The starting design is a 114-residue nanobody directed at the chaperone NapD from Lysobacter. It lies against the target's strands, making contact through all three CDRs and part of its framework. Structures and binding changes alike are computed, from a model that scores predicted interfaces, and none is measured.

Target sequence: MTAVAANAELHIASFVVQHRPEAALAMTAKIRESGDMELARAGEFRSIVLCECENQYAILDRIDALRAVPGVLNVALVYHHAEPREALKSPMPVAPALDANDHGVAP

Starting nanobody: DVQLQESGGGLVQAGGSLRLSCAASGSDLSNGYVGWWRQAPGKEREFVARILGGKRIFLADSVKGRFTISIDSAENTLALQMNRLKPEDTAVYYCFALLVRAYWGQGTQVTVSS

The two are predicted to dock like this:
Amino acid sequence: MTAVAANAELHIASFVVQHRPEAALAMTAKIRESGDMELARAGEFRSIVLCECENQYAILDRIDALRAVPGVLNVALVYHHAEPREALKSPMPVAPALDANDHGVAP
Amino acid sequence: DVQLQESGGGLVQAGGSLRLSCAASGSDLSNGYVGWWRQAPGKEREFVARILGGKRIFLADSVKGRFTISIDSAENTLALQMNRLKPEDTAVYYCFALLVRAYWGQGTQVTVSS
């Protein structure tokens, strides 16, 4: 069942994290140690985190990991795009969002 | 509101070079997930290259060694330097930015003649 790495999907997502100011250090450390997240904007009470993972379950795991940081109040998935290598050969919309690759996975 | 405008496309002979630019207004590209996708006639849009957080670069296997992606933070532009172009690189190239929401440019045509 396990596919070779060349068949891995491309999942990109953005999260809005609501948090207390004192959660910032722990949240940043969690993001850095994950290897697949990036702190796009650090705010006093709200921050933007980007994530690039191999599958939808990894996205959910990252959301759960951020929610577990003391002082994080909420993690909302704002954008999610999945792009499997073979599914990229299917017709894609030219609209601002890539809805054709959204298979209904959400946090 | 964020707007992305591509430029720099055109007609070039195989083996030649082009540099695409994507100018952004309404938000800063340096901290985002920004990149290029392309779509050839009759084919699906495919990933070309991206930069994450202004420094984590990834390129599709088909363009590694030939294309270079970069951000000019002062001009707030994303660039794609395309060298040793092949007819297979012929496509409309789209700029993409994920900041908190996703944004696509209108595309710029690249045509590589043999």

Numbering runs sequentially along each chain, not by an antibody scheme. Target residues are always labelled as such, and all others belong to the nanobody.

CDR3 covers a largely nonpolar patch. L98 rests on target A13, S14, L50 and Y79, while F96 and A102 also meet target Y79. V100 contacts target I48 and V78, and its backbone hydrogen-bonds to target S14.

CDR1 and CDR2 face a more acidic area. Y33 lies against target I12 and E52 and hydrogen-bonds to the latter, which also forms a salt bridge with R50. R56 pairs with target E38 and hydrogen-bonds to the backbone of target G35 and M37. L52 touches target E38 and L50, and N31 touches target A40. In the framework, W37 hydrogen-bonds to target E83 and E44 lies against target L88.

Each variant is built on and compared with the template, the best design up to that point.

## Variant 1: R50Q and L98P

This variant is predicted to bind far worse than the starting design, and the model cannot place it with confidence. Glutamine lacks the charge that R50 offers target E52. Proline restricts the CDR3 backbone and has less reach than leucine toward target L50 and Y79. Either change could be responsible.

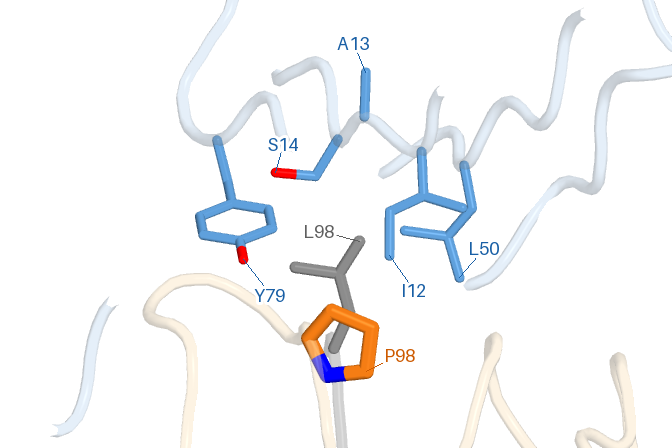
L98P laid onto the template's pose near target S14, L50 and Y79, with the old side chain gray, the new one orange and target residues blue. Each close-up shows one of several predicted models, with close polar atoms joined by dashes; only those that persist from model to model count as bonds in the text.

## Variant 2: Y33V

Y33V underperforms by a wide margin in silico, with no reliable pose. Tyrosine provides both a ring against target I12 and a hydroxyl for target E52. Valine is much shorter and has no side-chain hydrogen-bond donor, so it probably fills neither role.

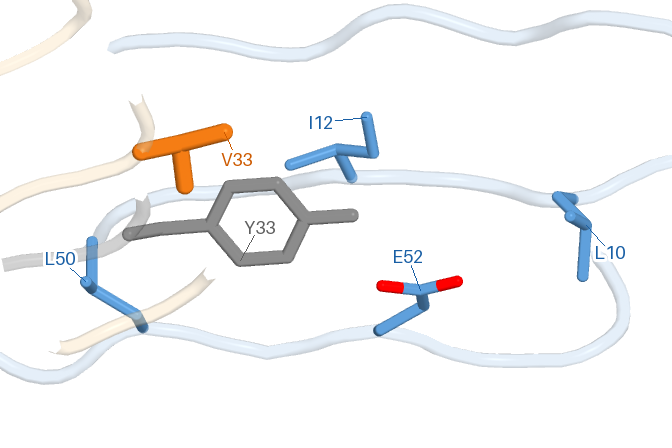
Y33V with target L10, I12, L50 and E52.

## Variant 3: N31T and L52M

Together, N31T and L52M are expected to enhance affinity. The pose shifts, and T31 keeps the contact with target A40 while adding a hydrogen bond to its backbone. M52 retains leucine's contacts with target E38 and L50 and extends to target M37, C51 and E52, plausibly because its longer, unbranched chain can follow the surface. Their separate contributions are unknown, and both enter the template.

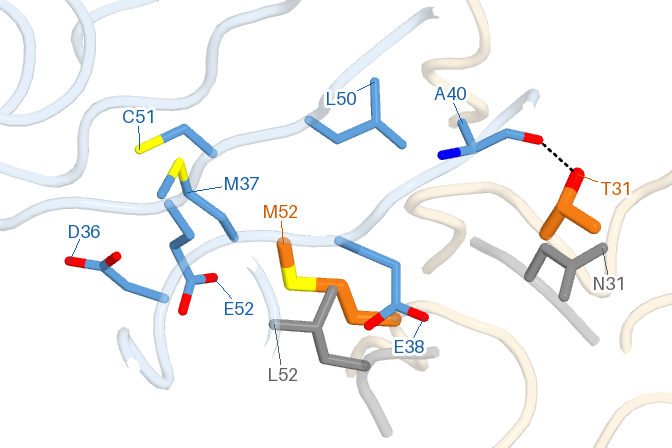
N31T and L52M with target M37, E38, A40, L50, C51 and E52.

## Variant 4: L98Y and L99M

The pair is predicted to bind much worse and yields no dependable pose. In the template, L98 sits among target I12, A13, S14, L50 and Y79, where a rigid, hydroxyl-bearing ring may not fit. L99 only grazes the target, making tyrosine the likelier cause, though it is not tested alone.

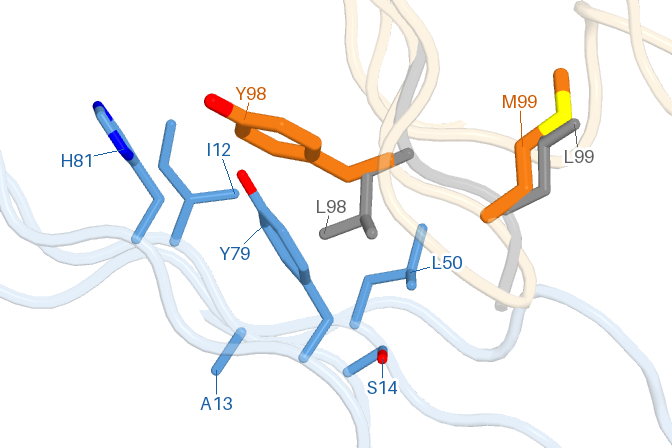
L98Y and L99M laid onto the template's pose near target I12, S14, L50 and Y79.

## Variant 5: L98K and V100Y

A large reduction in affinity is expected from L98K with V100Y, and the binder's placement is uncertain. Lysine would bring a charge into leucine's mostly nonpolar site. Tyrosine would add considerable bulk beside target I48, possibly disturbing the backbone hydrogen bond from position 100 to target S14.

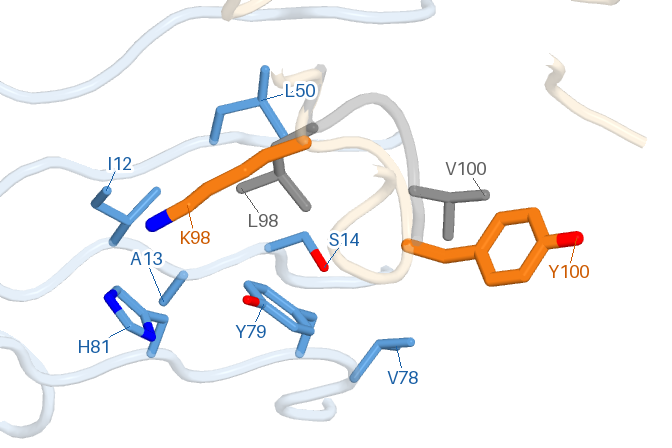
L98K and V100Y laid onto the template's pose near target S14, L50, V78 and Y79.

## Variant 6: F96Y and A102V

These substitutions underperform severely in silico. F96 lightly touches target I12 and Y79, whereas Y96 makes no stable contact; V102 meets target Y79 as alanine does. The pose shifts, bringing G26, F47 and R56 into new contacts with target R41, L88 and D36, respectively. However, T31 no longer rests on target A40, Y33 on target E52, or W37 on target I12. Added bulk near target Y79 may push the binder out of position.

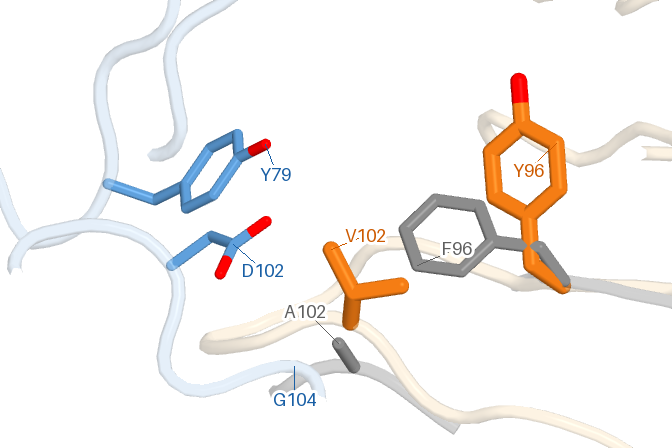
F96Y and A102V near target Y79, with the template laid onto the new pose.

## Variant 7: R56E and F96H

With R56E and F96H, the nanobody is predicted to bind far worse, and no credible pose emerges. Glutamate would face target E38 with a like charge and could not replace arginine's hydrogen bonds to the backbone of target G35 and M37. This is a plausible cause, although the more polar histidine near target Y79 may contribute.

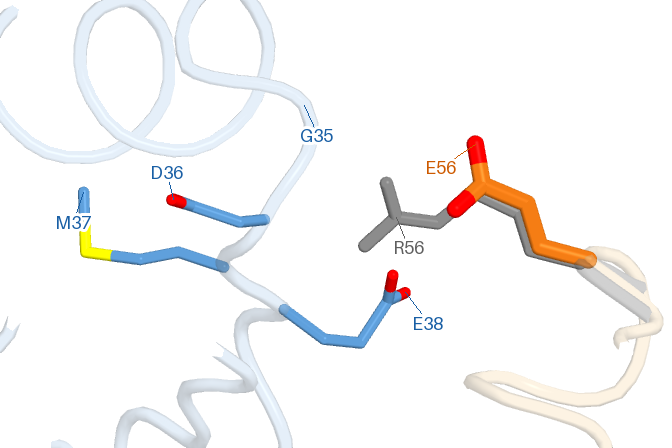
R56E laid onto the template's pose beside target G35, D36, M37 and E38.

## Variant 8: M52Y and L99W

This combination is expected to reduce affinity sharply. The model finds no convincing pose, so any explanation rests on the template. There, flexible M52 spans target M37, E38, L50, C51 and E52, a surface a rigid ring may follow poorly. Tryptophan may also be too large for the light contact that L99 makes near target I48 and L50.

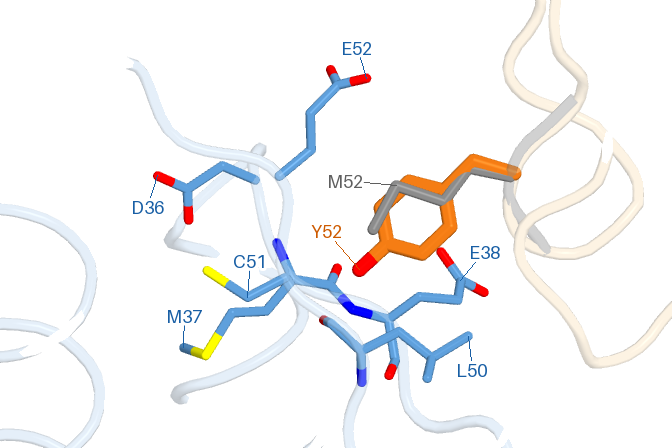
M52Y laid onto the template's pose among target M37, E38, L50, C51 and E52.

## Variant 9: G32V and Y33I

In silico, G32V with Y33I underperforms badly. V32 only brushes target A40 and L50, adding little to glycine's light touch on target L50. I33 settles on target L50 and gives up tyrosine's contacts with target I12 and E52. In the shifted pose, L99 gains a backbone hydrogen bond to target S14 and contact with target I48, but W37 loses target I12 and E83, and M52 loses target M37. As with valine, nonpolar bulk at position 33 appears to be a poor replacement for tyrosine.

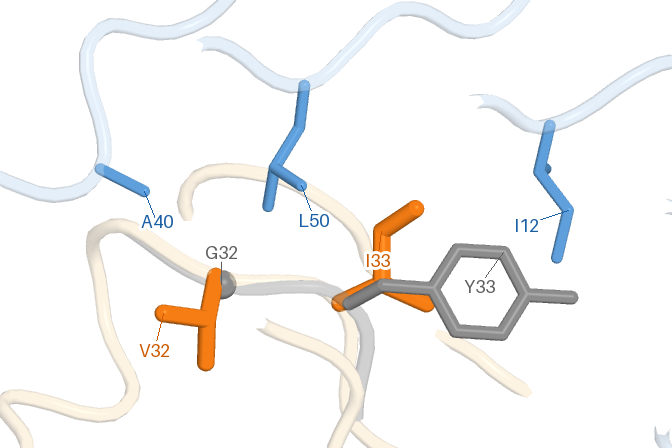
G32V and Y33I near target I12, A40 and L50, with the template laid onto the new pose.

## Variant 10: G32Y and G53Y

The double tyrosine variant is predicted to bind much worse and has no reliable pose. G32 and G53 make only glancing contact with target L50 and E38, respectively. There may be no room for rings here, or the loops may need backbone conformations that glycine adopts most easily.

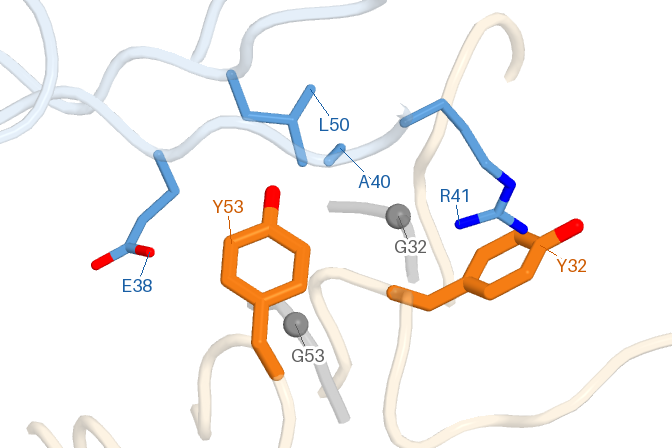
G32Y and G53Y with target E38, A40, R41 and L50.

## Variant 11: R56K, L99F and V100L

This triple variant outperforms the template in silico. K56 preserves the salt bridge to target E38 and the hydrogen bond to the backbone of target G35, though not the one to target M37. F99, like leucine, remains at the margin. L100 keeps the backbone hydrogen bond to target S14 and broadens its nonpolar contact from target I48 to include target V16 and V78. The pose shifts, and F58 comes to rest on target R85.

Fuller packing at position 100 is a reasonable explanation, but no substitution is isolated. All three are carried forward.

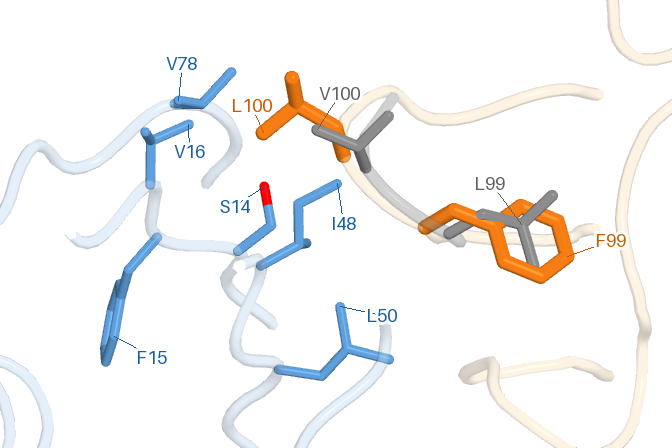
L99F and V100L near target S14, V16, I48, L50 and V78, with the template laid onto the new pose.

## Variant 12: Y33V, F96W and R101H

The three substitutions are expected to reduce affinity greatly. V33 contacts target L50 in place of target I12 and E52. W96 adds target I12 to the contact with target Y79, and position 101 stays peripheral, grazing target V78 instead of target V105. As the pose shifts, R50 gains target I12 and F58 gains target L10, while W37 loses target I12 and E83 and F47 loses target L10. Y33V is damaging alone in variant 2, so it may account for much of this result.

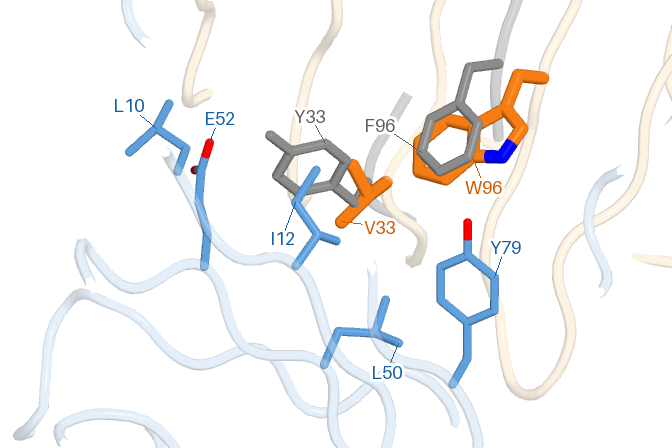
Y33V and F96W with target L10, I12, L50, E52 and Y79.

## Variant 13: K55R

K55R is predicted to bind about as well as the template. K55 has no stable target contact, whereas R55 forms a salt bridge with target E38. The pose also shifts, costing F47 its backbone hydrogen bond to target E83 and F58 its contact with target R85. These changes may cancel, and a second cation may add little to a glutamate already paired with K56. The template keeps lysine.

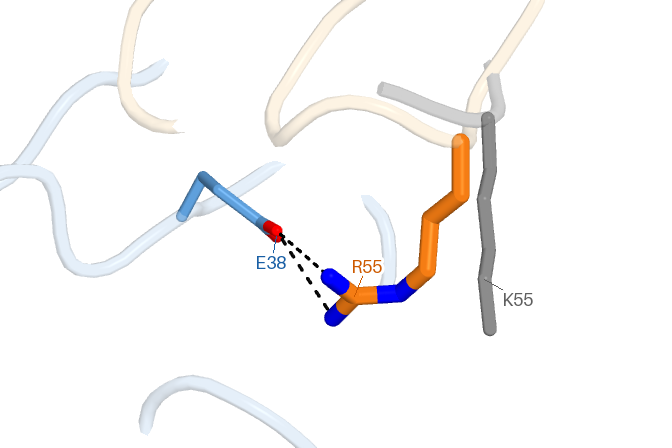
K55R beside target E38.

## Variant 14: Y33D

Y33D underperforms heavily in silico, and its pose is unresolved. Aspartate removes the ring that covers target I12 and puts a negative charge near target E52, where tyrosine forms a hydrogen bond. Together with the valine and isoleucine results, this suggests that the site needs tyrosine's combination of reach, ring and hydroxyl.

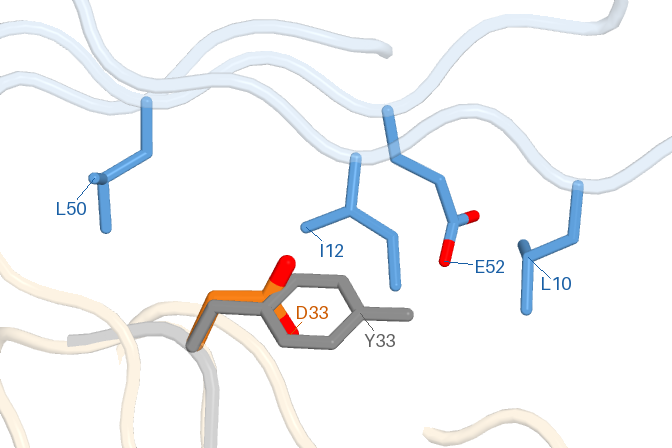
Y33D laid onto the template's pose near target I12, L50 and E52.

## Variant 15: T31M, R101K and A102Y

This variant is predicted to bind far worse, with no trustworthy placement. T31M and A102Y enlarge small residues that lie directly against target A40 and Y79, respectively, so crowding is possible at either site. R101K conserves the charge of a residue that only skims target V105 and seems a less likely cause.

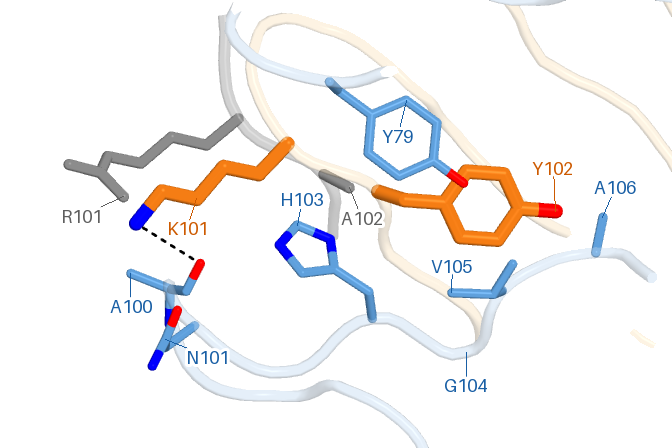
R101K and A102Y with target Y79, V105 and A106.

## Variant 16: F58G

F58G is expected to enhance affinity. Removing the ring ends its contact with target R85, and glycine makes no stable contact in its place. M52 also loses touch with target E52. The contacts therefore do not explain the gain, although glycine might relieve strain in CDR2. The substitution joins the template.

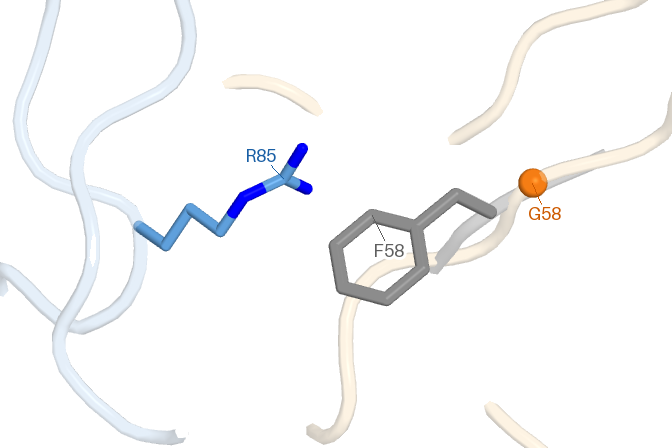
F58G beside target R85.

## Variant 17: F96T

Affinity is expected to fall steeply with F96T. Phenylalanine lies against target Y79, while the shorter threonine makes no lasting target contact. Because this substitution is made alone, it shows that position 96 matters despite its modest footprint, probably through nonpolar packing of the ring.

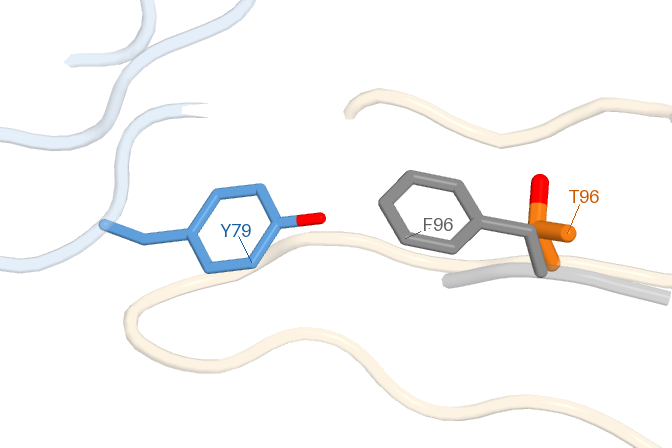
F96T beside target Y79.

## Variant 18: M52N and F99M

M52N with F99M is predicted to bind much worse. N52 retains only target E38, losing methionine's contacts with target M37, L50 and C51. M99 grazes target S14, I48 and L50 just as phenylalanine does. The pose shifts, and K56 loses a hydrogen bond to the backbone of target M37 that is present in the current template. The shorter, polar residue at position 52 is the likelier cause, though it is not isolated.

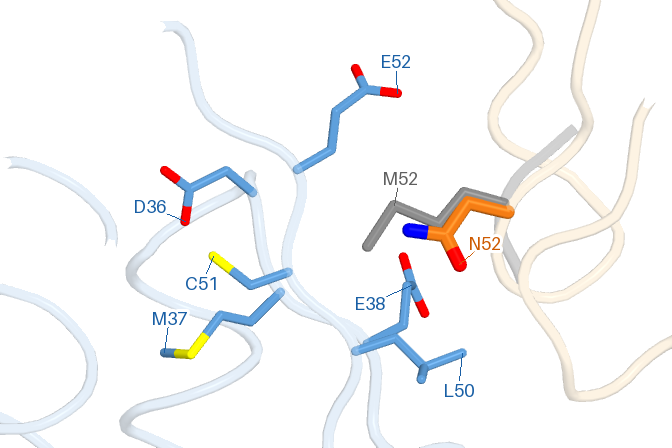
M52N with target M37, E38, L50, C51 and E52.

## Final design

The best design overall is variant 16, which carries N31T, L52M, R56K, F58G, L99F and V100L. It is predicted to bind far better than the starting design, and its interface is modelled with confidence.

Final nanobody: DVQLQESGGGLVQAGGSLRLSCAASGSDLSTGYVGWWRQAPGKEREFVARIMGGKKIGLADSVKGRFTISIDSAENTLALQMNRLKPEDTAVYYCFALFLRAYWGQGTQVTVSS

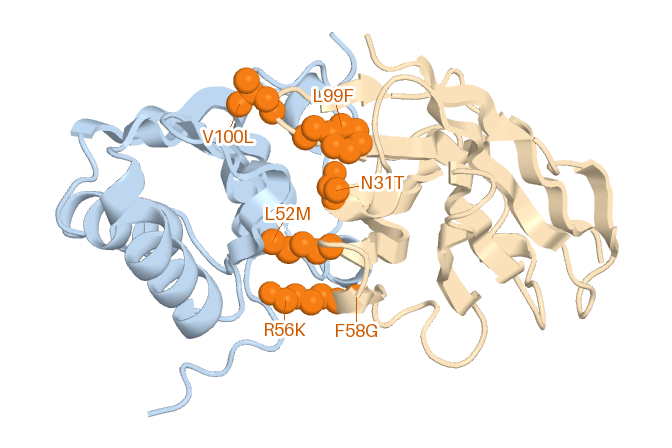
The final complex, with the target pale blue, the nanobody pale orange and side chains that differ from the start shown as orange spheres.

## What the predictions favor

On the acidic side of the target, the predictions favor tyrosine at position 33, covering target I12 and hydrogen-bonding to target E52. They also favor positive charges at positions 50 and 56, paired with target E52 and E38, and a long, flexible methionine at position 52 across target M37, E38, L50 and C51.

On the nonpolar side, they favor F96 and a small A102 against target Y79, and L98 against target S14, L50 and Y79. Leucine at position 100 covers target V16, I48 and V78 while its backbone bonds to target S14. The framework extends the interface: W37 and F47 rest on target I12 and L10, respectively, both hydrogen-bond to target E83, and W104 meets target A106. Glycine is preferred to phenylalanine at position 58, for reasons that remain unclear. D61 sits near the like-charged target E86, a possible liability that is untested.

The clearest changes to avoid are valine or aspartate at position 33 and threonine at position 96. Combined substitutions also argue, less directly, against removing the positive charge at 50 or 56, replacing L98, placing asparagine or tyrosine at 52, and adding bulk at 32, 53 or 102. An extra contact is not enough by itself: the added salt bridge at position 55 brings no predicted gain, and shifted poses that surrender the contacts of Y33 and W37 fare poorly despite making new ones.